User: A helical methionine sits amid the site on my target, the bacterial 2-oxoglutarate ferredoxin oxidoreductase subunit delta.

Target: MAKVSILEKYCKSCGLCIDVCPKKLLEIGDKSNQKGYFTVICKDQDKCTGCALCGMVCPDVAIEVYK

Starting nanobody, numbered sequentially along the chain: QVQLVESGGGLVQAGDSLRLSCAASGRIDSDGPSGWFRQALGKEREFVAVIDDEGDITYYTDSVKGRFTISRDNAKNTVYLQMNSLKPEDTAVYYCARPHGADESDGHYYYHGFYWGQGTQVTVSS

A model of the two together, with the target as the first chain:
Amino acid sequence: MAKVSILEKYCKSCGLCIDVCPKKLLEIGDKSNQKGYFTVICKDQDKCTGCALCGMVCPDVAIEVYK
Amino acid sequence: QVQLVESGGGLVQAGDSLRLSCAASGRIDSDGPSGWFRQALGKEREFVAVIDDEGDITYYTDSVKGRFTISRDNAKNTVYLQMNSLKPEDTAVYYCARPHGADESDGHYYYHGFYWGQGTQVTVSS
Repeated sequence: MAKVSILEKYCKSCGLCIDVCPKKLLEIGDKSNQKGYFTVICKDQDKCTGCALCGMVCPDVAIEVYK
Repeated sequence: QVQLVESGGGLVQAGDSLRLSCAASGRIDSDGPSGWFRQALGKEREFVAVIDDEGDITYYTDSVKGRFTISRDNAKNTVYLQMNSLKPEDTAVYYCARPHGADESDGHYYYHGFYWGQGTQVTVSS
């Protein structure tokens, strides 16, 4: 089963991963990291296909994708 | 390990077209996404276009939308970037990228980071 993990300490809330996700599974969450950025969360891991497009676009390399 | 080789760059005039190719070799995992990035002199590398493993889903940075088309031929392990209506601001070294993957001992495979090619120069004169 595929899943996506956001490495909270690297996330800077840029939103590119949200825009690229074909299933629209990512959103800005309500918790901040140590640097004050509200980090991205996955709304529904069961729908993730493991395509890794979100990881490709993340400028902060904050995303791991498991397949 | 994966080796990525870009080709197809050159010097062209504004309004011209170029088609870039990125051939992958080595221990190839064709199940992952691919992308094109570019880096202009004195600037940070930026995402240009990404494509999923089957070629069904594409996404472009706004400045190239409608002018550039990413595609792939998985039988040839090759990803392409068709660049139409080129502008001087498209001048950059273009890199293809694939996710850096690690094969987990339990059979899972994960992506974090990138393999990069060495790049191909595209120069668009006015």

What surrounds that methionine?

Reply: The target's M56 has hydrophobic neighbours, L53 and V57, and the site extends to V20 and P22 and to a strand running from I63 to Y66. Every structure and change in binding here is computed, with nothing measured.

User: Does the nanobody mutation F114Y compromise recognition?

Reply: No, predicted recognition is about the same. This CDR3 ring still lies against the target's G55 and M56. Tyrosine adds hydrogen bonds to their backbone and reaches V61, without evident benefit.

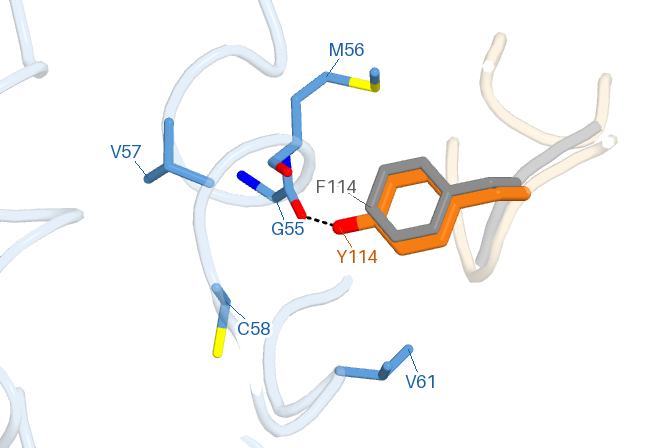
F114Y near target G55, M56 and V61, with the old side chain gray, the new orange and the target blue. Dashes in these pictures mark polar contacts in a single prediction; some don't hold up in repeat predictions, and the text doesn't count them.

User: Is a candidate with R98K and P99L a tighter or looser binder?

Reply: Neither; predicted affinity roughly matches the start. In CDR3, position 98 skims the target's M56 either way. Leucine extends position 99's contact from M56 to A52 and G55, but the binder's P33 loses target C51.

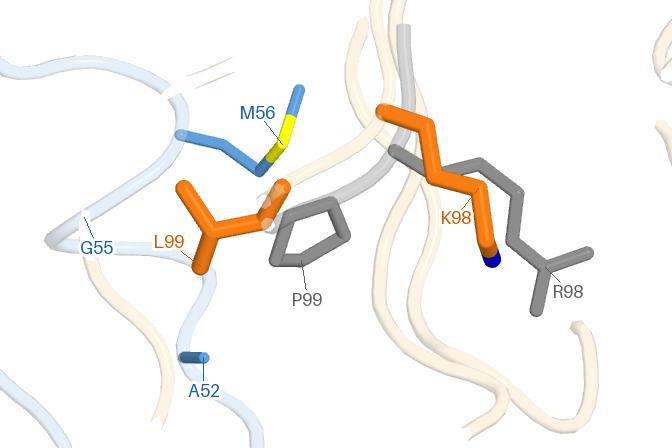
R98K and P99L with target A52, G55 and M56.

User: Would Y59R with A102L change binding?

Reply: Yes, binding is predicted to be stronger, and this becomes the current lead. In CDR2, tyrosine rests on the target's D19 and V20, whereas arginine keeps V20 and hydrogen-bonds to its backbone. Position 102 in CDR3 has no steady contact either way. Arginine is the likelier cause, but the two mutations are never separated.

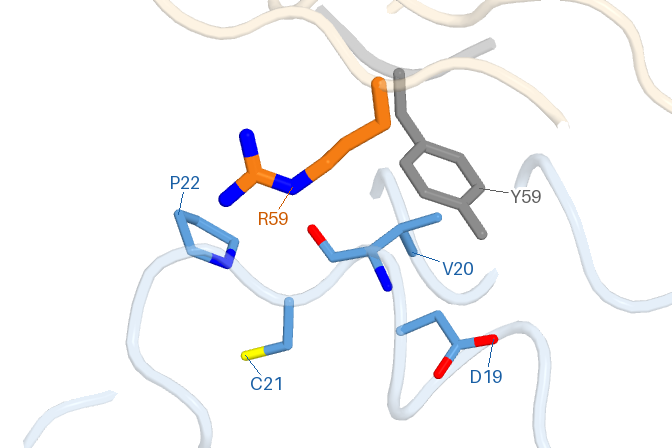
Y59R beside target D19 and V20.

User: Does I57F hold the target more firmly than the current lead?

Reply: No, less firmly, by prediction. The CDR2 ring adds target V20 to isoleucine's contacts with P22 and L53, but the binder's R59 loses its hydrogen bond. The extra bulk may disturb neighbouring residues.

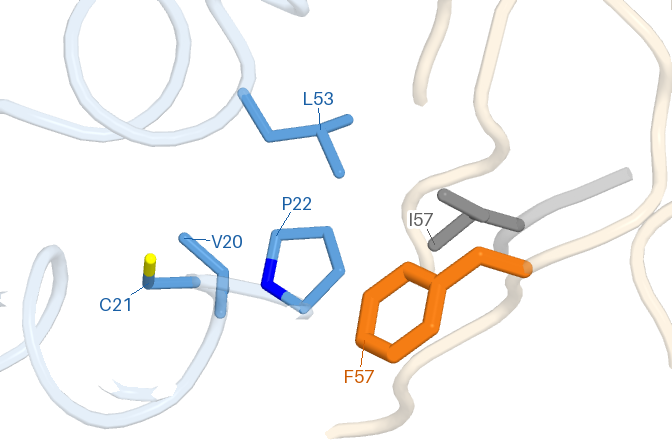
I57F among target V20, P22 and L53.

User: Does R98S compromise recognition?

Reply: No, predicted recognition is essentially unaffected. Arginine has no steady contact in the current lead and serine only grazes the target's M56, so little seems at stake.

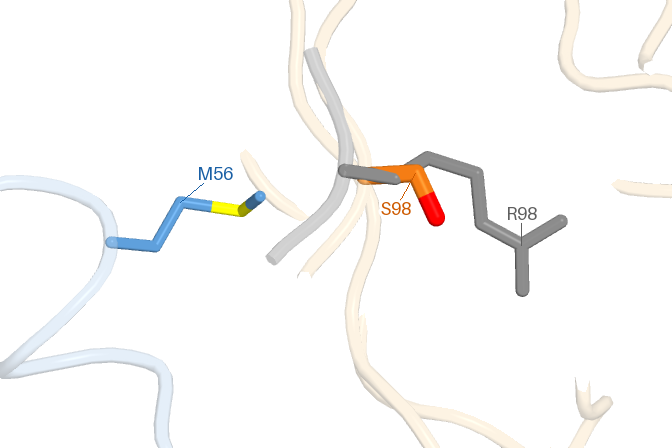
R98S near target M56.

User: Is the E104D candidate tighter or looser?

Reply: Tighter, as modelled, so it becomes the current lead. This CDR3 glutamate has no steady contact, and aspartate only brushes the target's Y66. However, the binder's H108 now meets Y66 and F114 reaches V61, suggesting the shorter acid helps the loop settle.

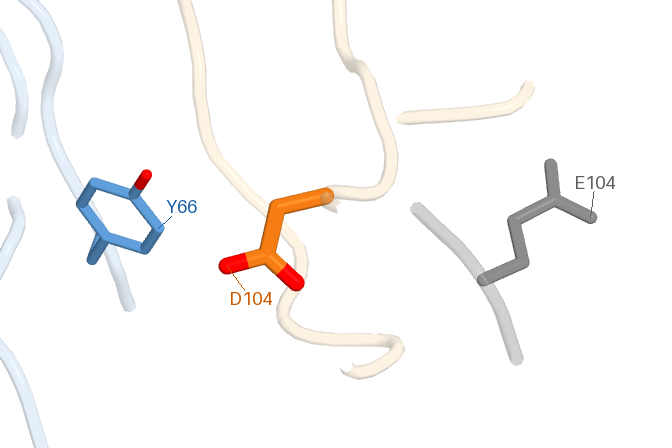
E104D near target Y66, with the old binder laid onto the new pose.

User: Would I57F make a difference on this new lead?

Reply: Yes, predicted binding is far weaker. The ring again adds target V20, while the binder's R59 moves its hydrogen bond from V20's backbone to D19's. CDR3 also loses contacts with target L7 and V61.

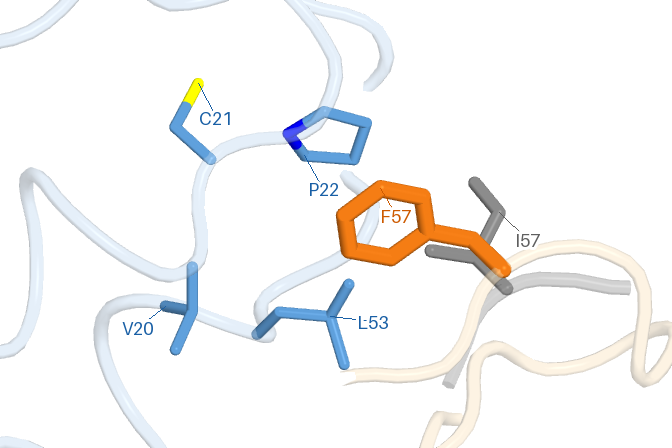
I57F with target V20, P22 and L53.

User: Is the target held more firmly with Y111S?

Reply: No, less firmly in the prediction. This CDR3 tyrosine lies against the target's A52 and K67 and pairs backbone to backbone with V65. Serine trades all that for a hydrogen bond to I63's backbone, and the binder's Y110 and H112 lose interactions too. The ring probably anchors this stretch along the strand.

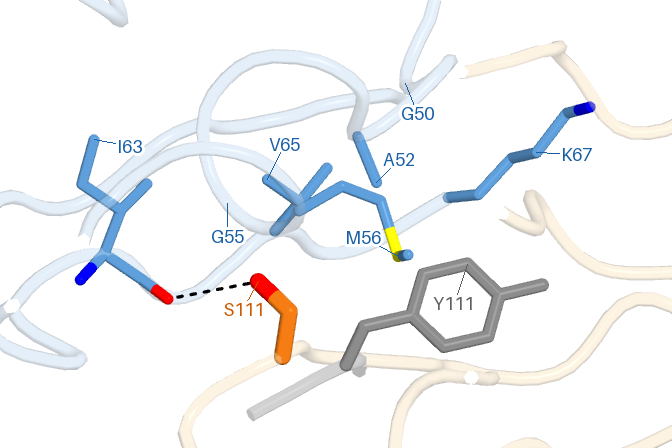
Y111S with target A52, I63, V65 and K67.

User: Does R98W compromise recognition?

Reply: Yes, predicted recognition suffers. Like arginine, tryptophan hardly reaches the target's M56, but the binder's P99, H112 and F114 lose contacts with M56, L7 and V61 respectively. Since lysine and serine are tolerated, the bulky ring may be distorting CDR3.

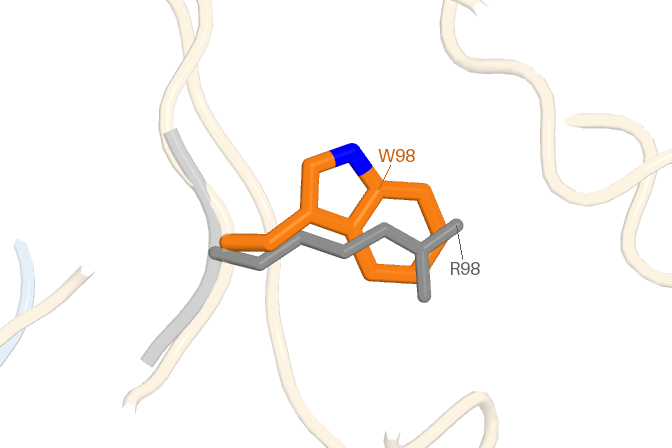
R98W, with no target residue close enough to draw.

User: Is the I51L candidate tighter or looser?

Reply: Much looser, by prediction. Both isomers only skim the target's L53 from CDR2, so direct contact does not explain it. Contacts with target C51, L7 and V61 vanish elsewhere, perhaps because isoleucine's branching supports the nanobody's local shape.

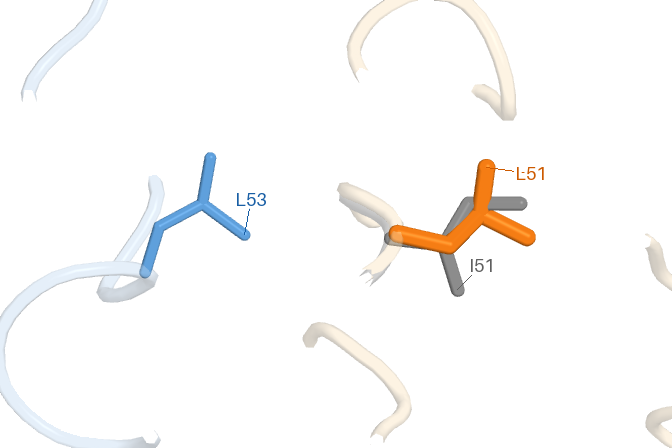
I51L near target L53.

User: Would F114N change binding?

Reply: Yes, it is expected to bind more strongly and becomes the current lead. Asparagine gives up the ring's contacts with target G55 and V61, keeps M56 and hydrogen-bonds to its backbone. Framework residues F37 and F47 gain target V57 and V20 respectively. Tyrosine also bonds to that backbone without benefit, so the smaller size may matter too.

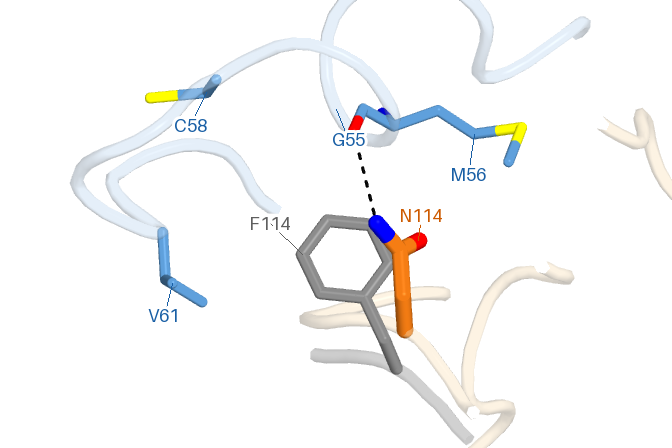
F114N beside target G55, M56 and V61.

User: Does A97M give a firmer hold?

Reply: No, the modelled hold is weaker. At the base of CDR3, alanine scarcely touches the target's M56. Methionine presses against it, but the binder's F37 loses M56, as though displaced.

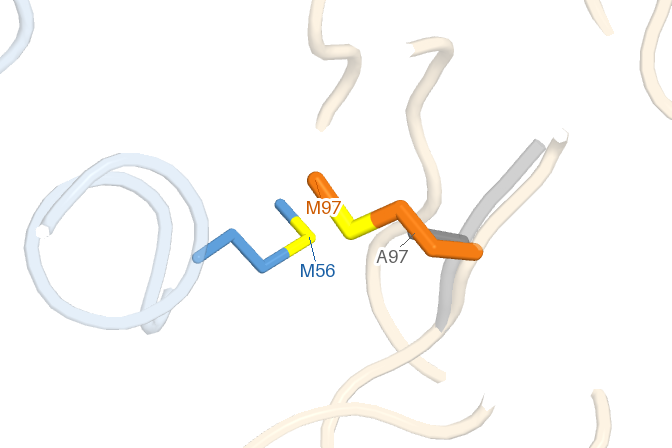
A97M beside target M56.

User: Does E54S compromise recognition?

Reply: No, computed recognition is about unchanged. Neither side chain at this CDR2 position makes steady contact, so the charge appears dispensable.

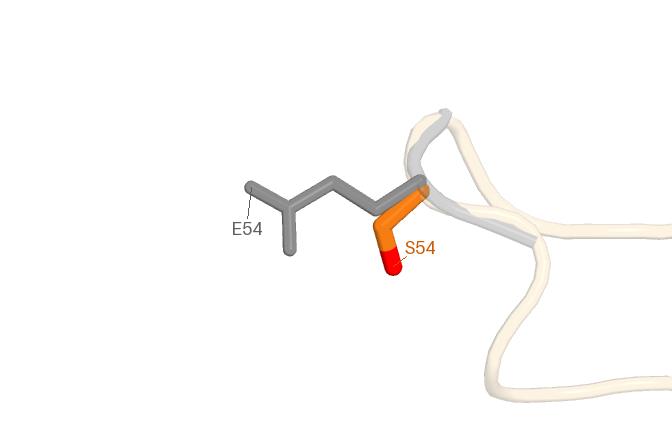
E54S, with no target residue within drawing range.

User: Is the A97W candidate tighter or looser?

Reply: Far looser, as predicted. Tryptophan reaches the target's M56 and V57, but the binder's F37 loses both, and N114 no longer rests against M56. Alanine seems to leave room that larger residues take from their neighbours.

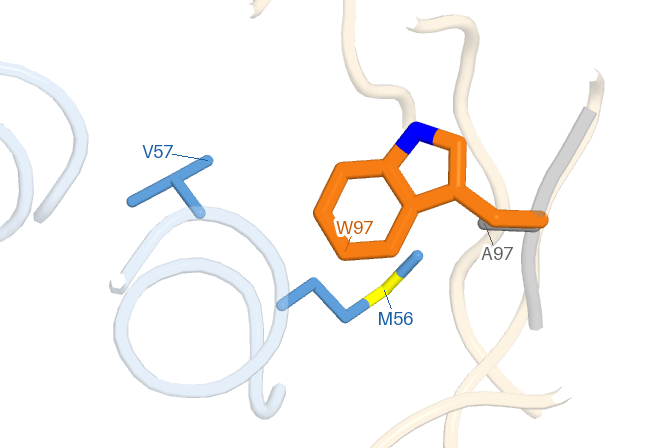
A97W against target M56 and V57.

User: Would D104W change binding?

Reply: Yes, predicted binding weakens. Aspartate's light touch on the target's Y66 disappears, as does the binder's H108 contact there, and new interactions with target E64, V65 and K67 do not compensate. Across glutamate, aspartate and tryptophan, the favoured residue is the one that leaves H108 on Y66.

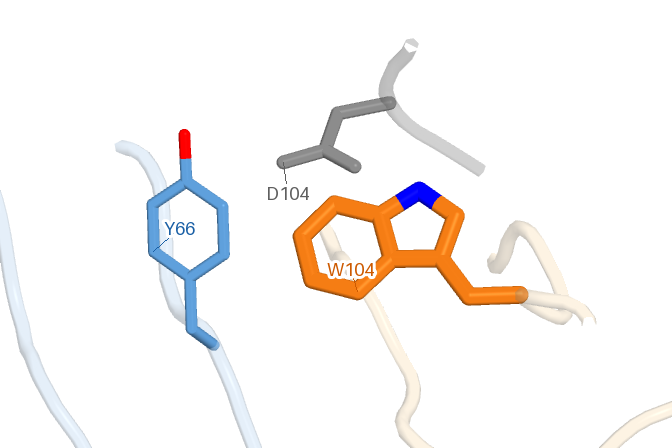
D104W near target Y66, with the old binder laid onto the new pose.

User: Do I57F and A97M together hold the target more firmly?

Reply: No, far less firmly in the model. Phenylalanine adds target V20 and L53 to isoleucine's P22 contact, and methionine presses on M56. Yet the binder's F37, F47 and V50 lose M56, V20 and V57 respectively. Each mutation is unfavourable alone, and pairing them brings no rescue.

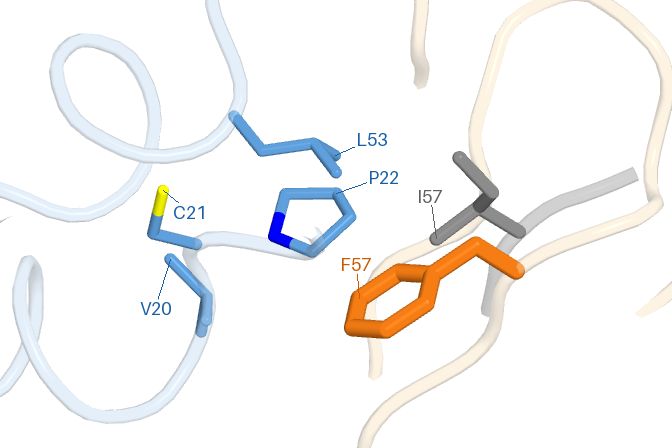
I57F with target V20, P22 and L53.

User: Does H100K compromise recognition?

Reply: No, predicted recognition stays about level. Neither histidine nor lysine at this CDR3 position steadily touches the target.

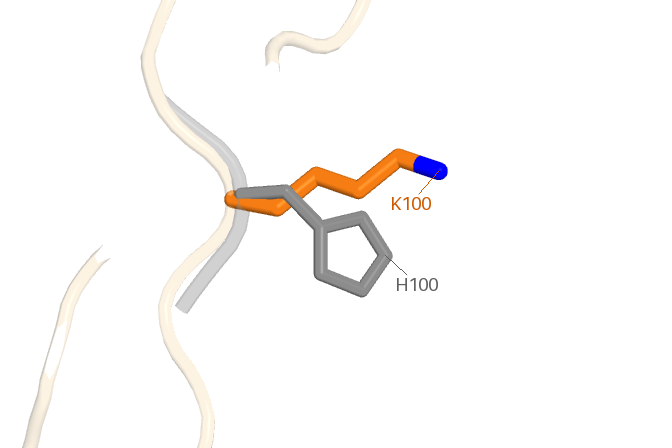
H100K, with no target residue near enough to draw.

User: Which design comes out best, and what does this target want?

Reply: The best carries Y59R, A102L, E104D and F114N. It is predicted to bind far better than the start, with a confidently modelled interface.

Final sequence: QVQLVESGGGLVQAGDSLRLSCAASGRIDSDGPSGWFRQALGKEREFVAVIDDEGDITRYTDSVKGRFTISRDNAKNTVYLQMNSLKPEDTAVYYCARPHGLDDSDGHYYYHGNYWGQGTQVTVSS

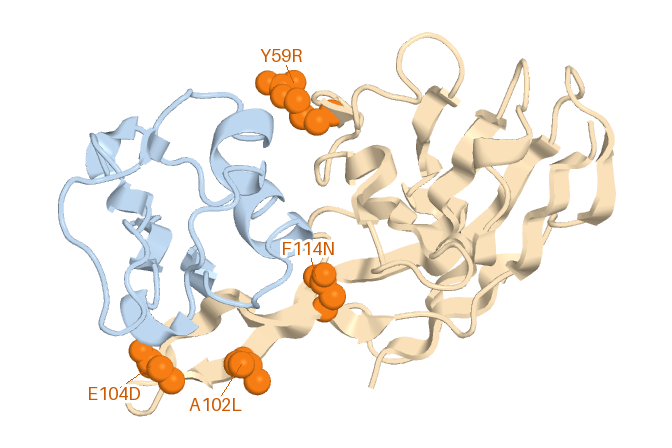
The final complex, with the target pale blue, the binder pale orange and side chains that differ from the start as orange spheres.

The predictions favour hydrophobic cover for the target's helical patch around L53, M56 and V57, supplied by the binder's P33, F37, F47, V50 and P99. Alongside it, they favour polar side chains that reach target backbone: arginine at 59 for V20, though it is only tried with A102L, and a compact asparagine at 114 for M56.

Along the target's strand, they favour tyrosine at binder position 111, paired with V65 and flanked by Y110 and H112, and a short acid at 104, with H108 against Y66. Binder positions 54 and 100 tolerate the swaps tried.

The changes to avoid are larger residues at 97, phenylalanine at 57, tryptophan at 98 or 104, serine at 111 and leucine at 51. Added bulk that gains a contact here often costs a neighbouring residue its own.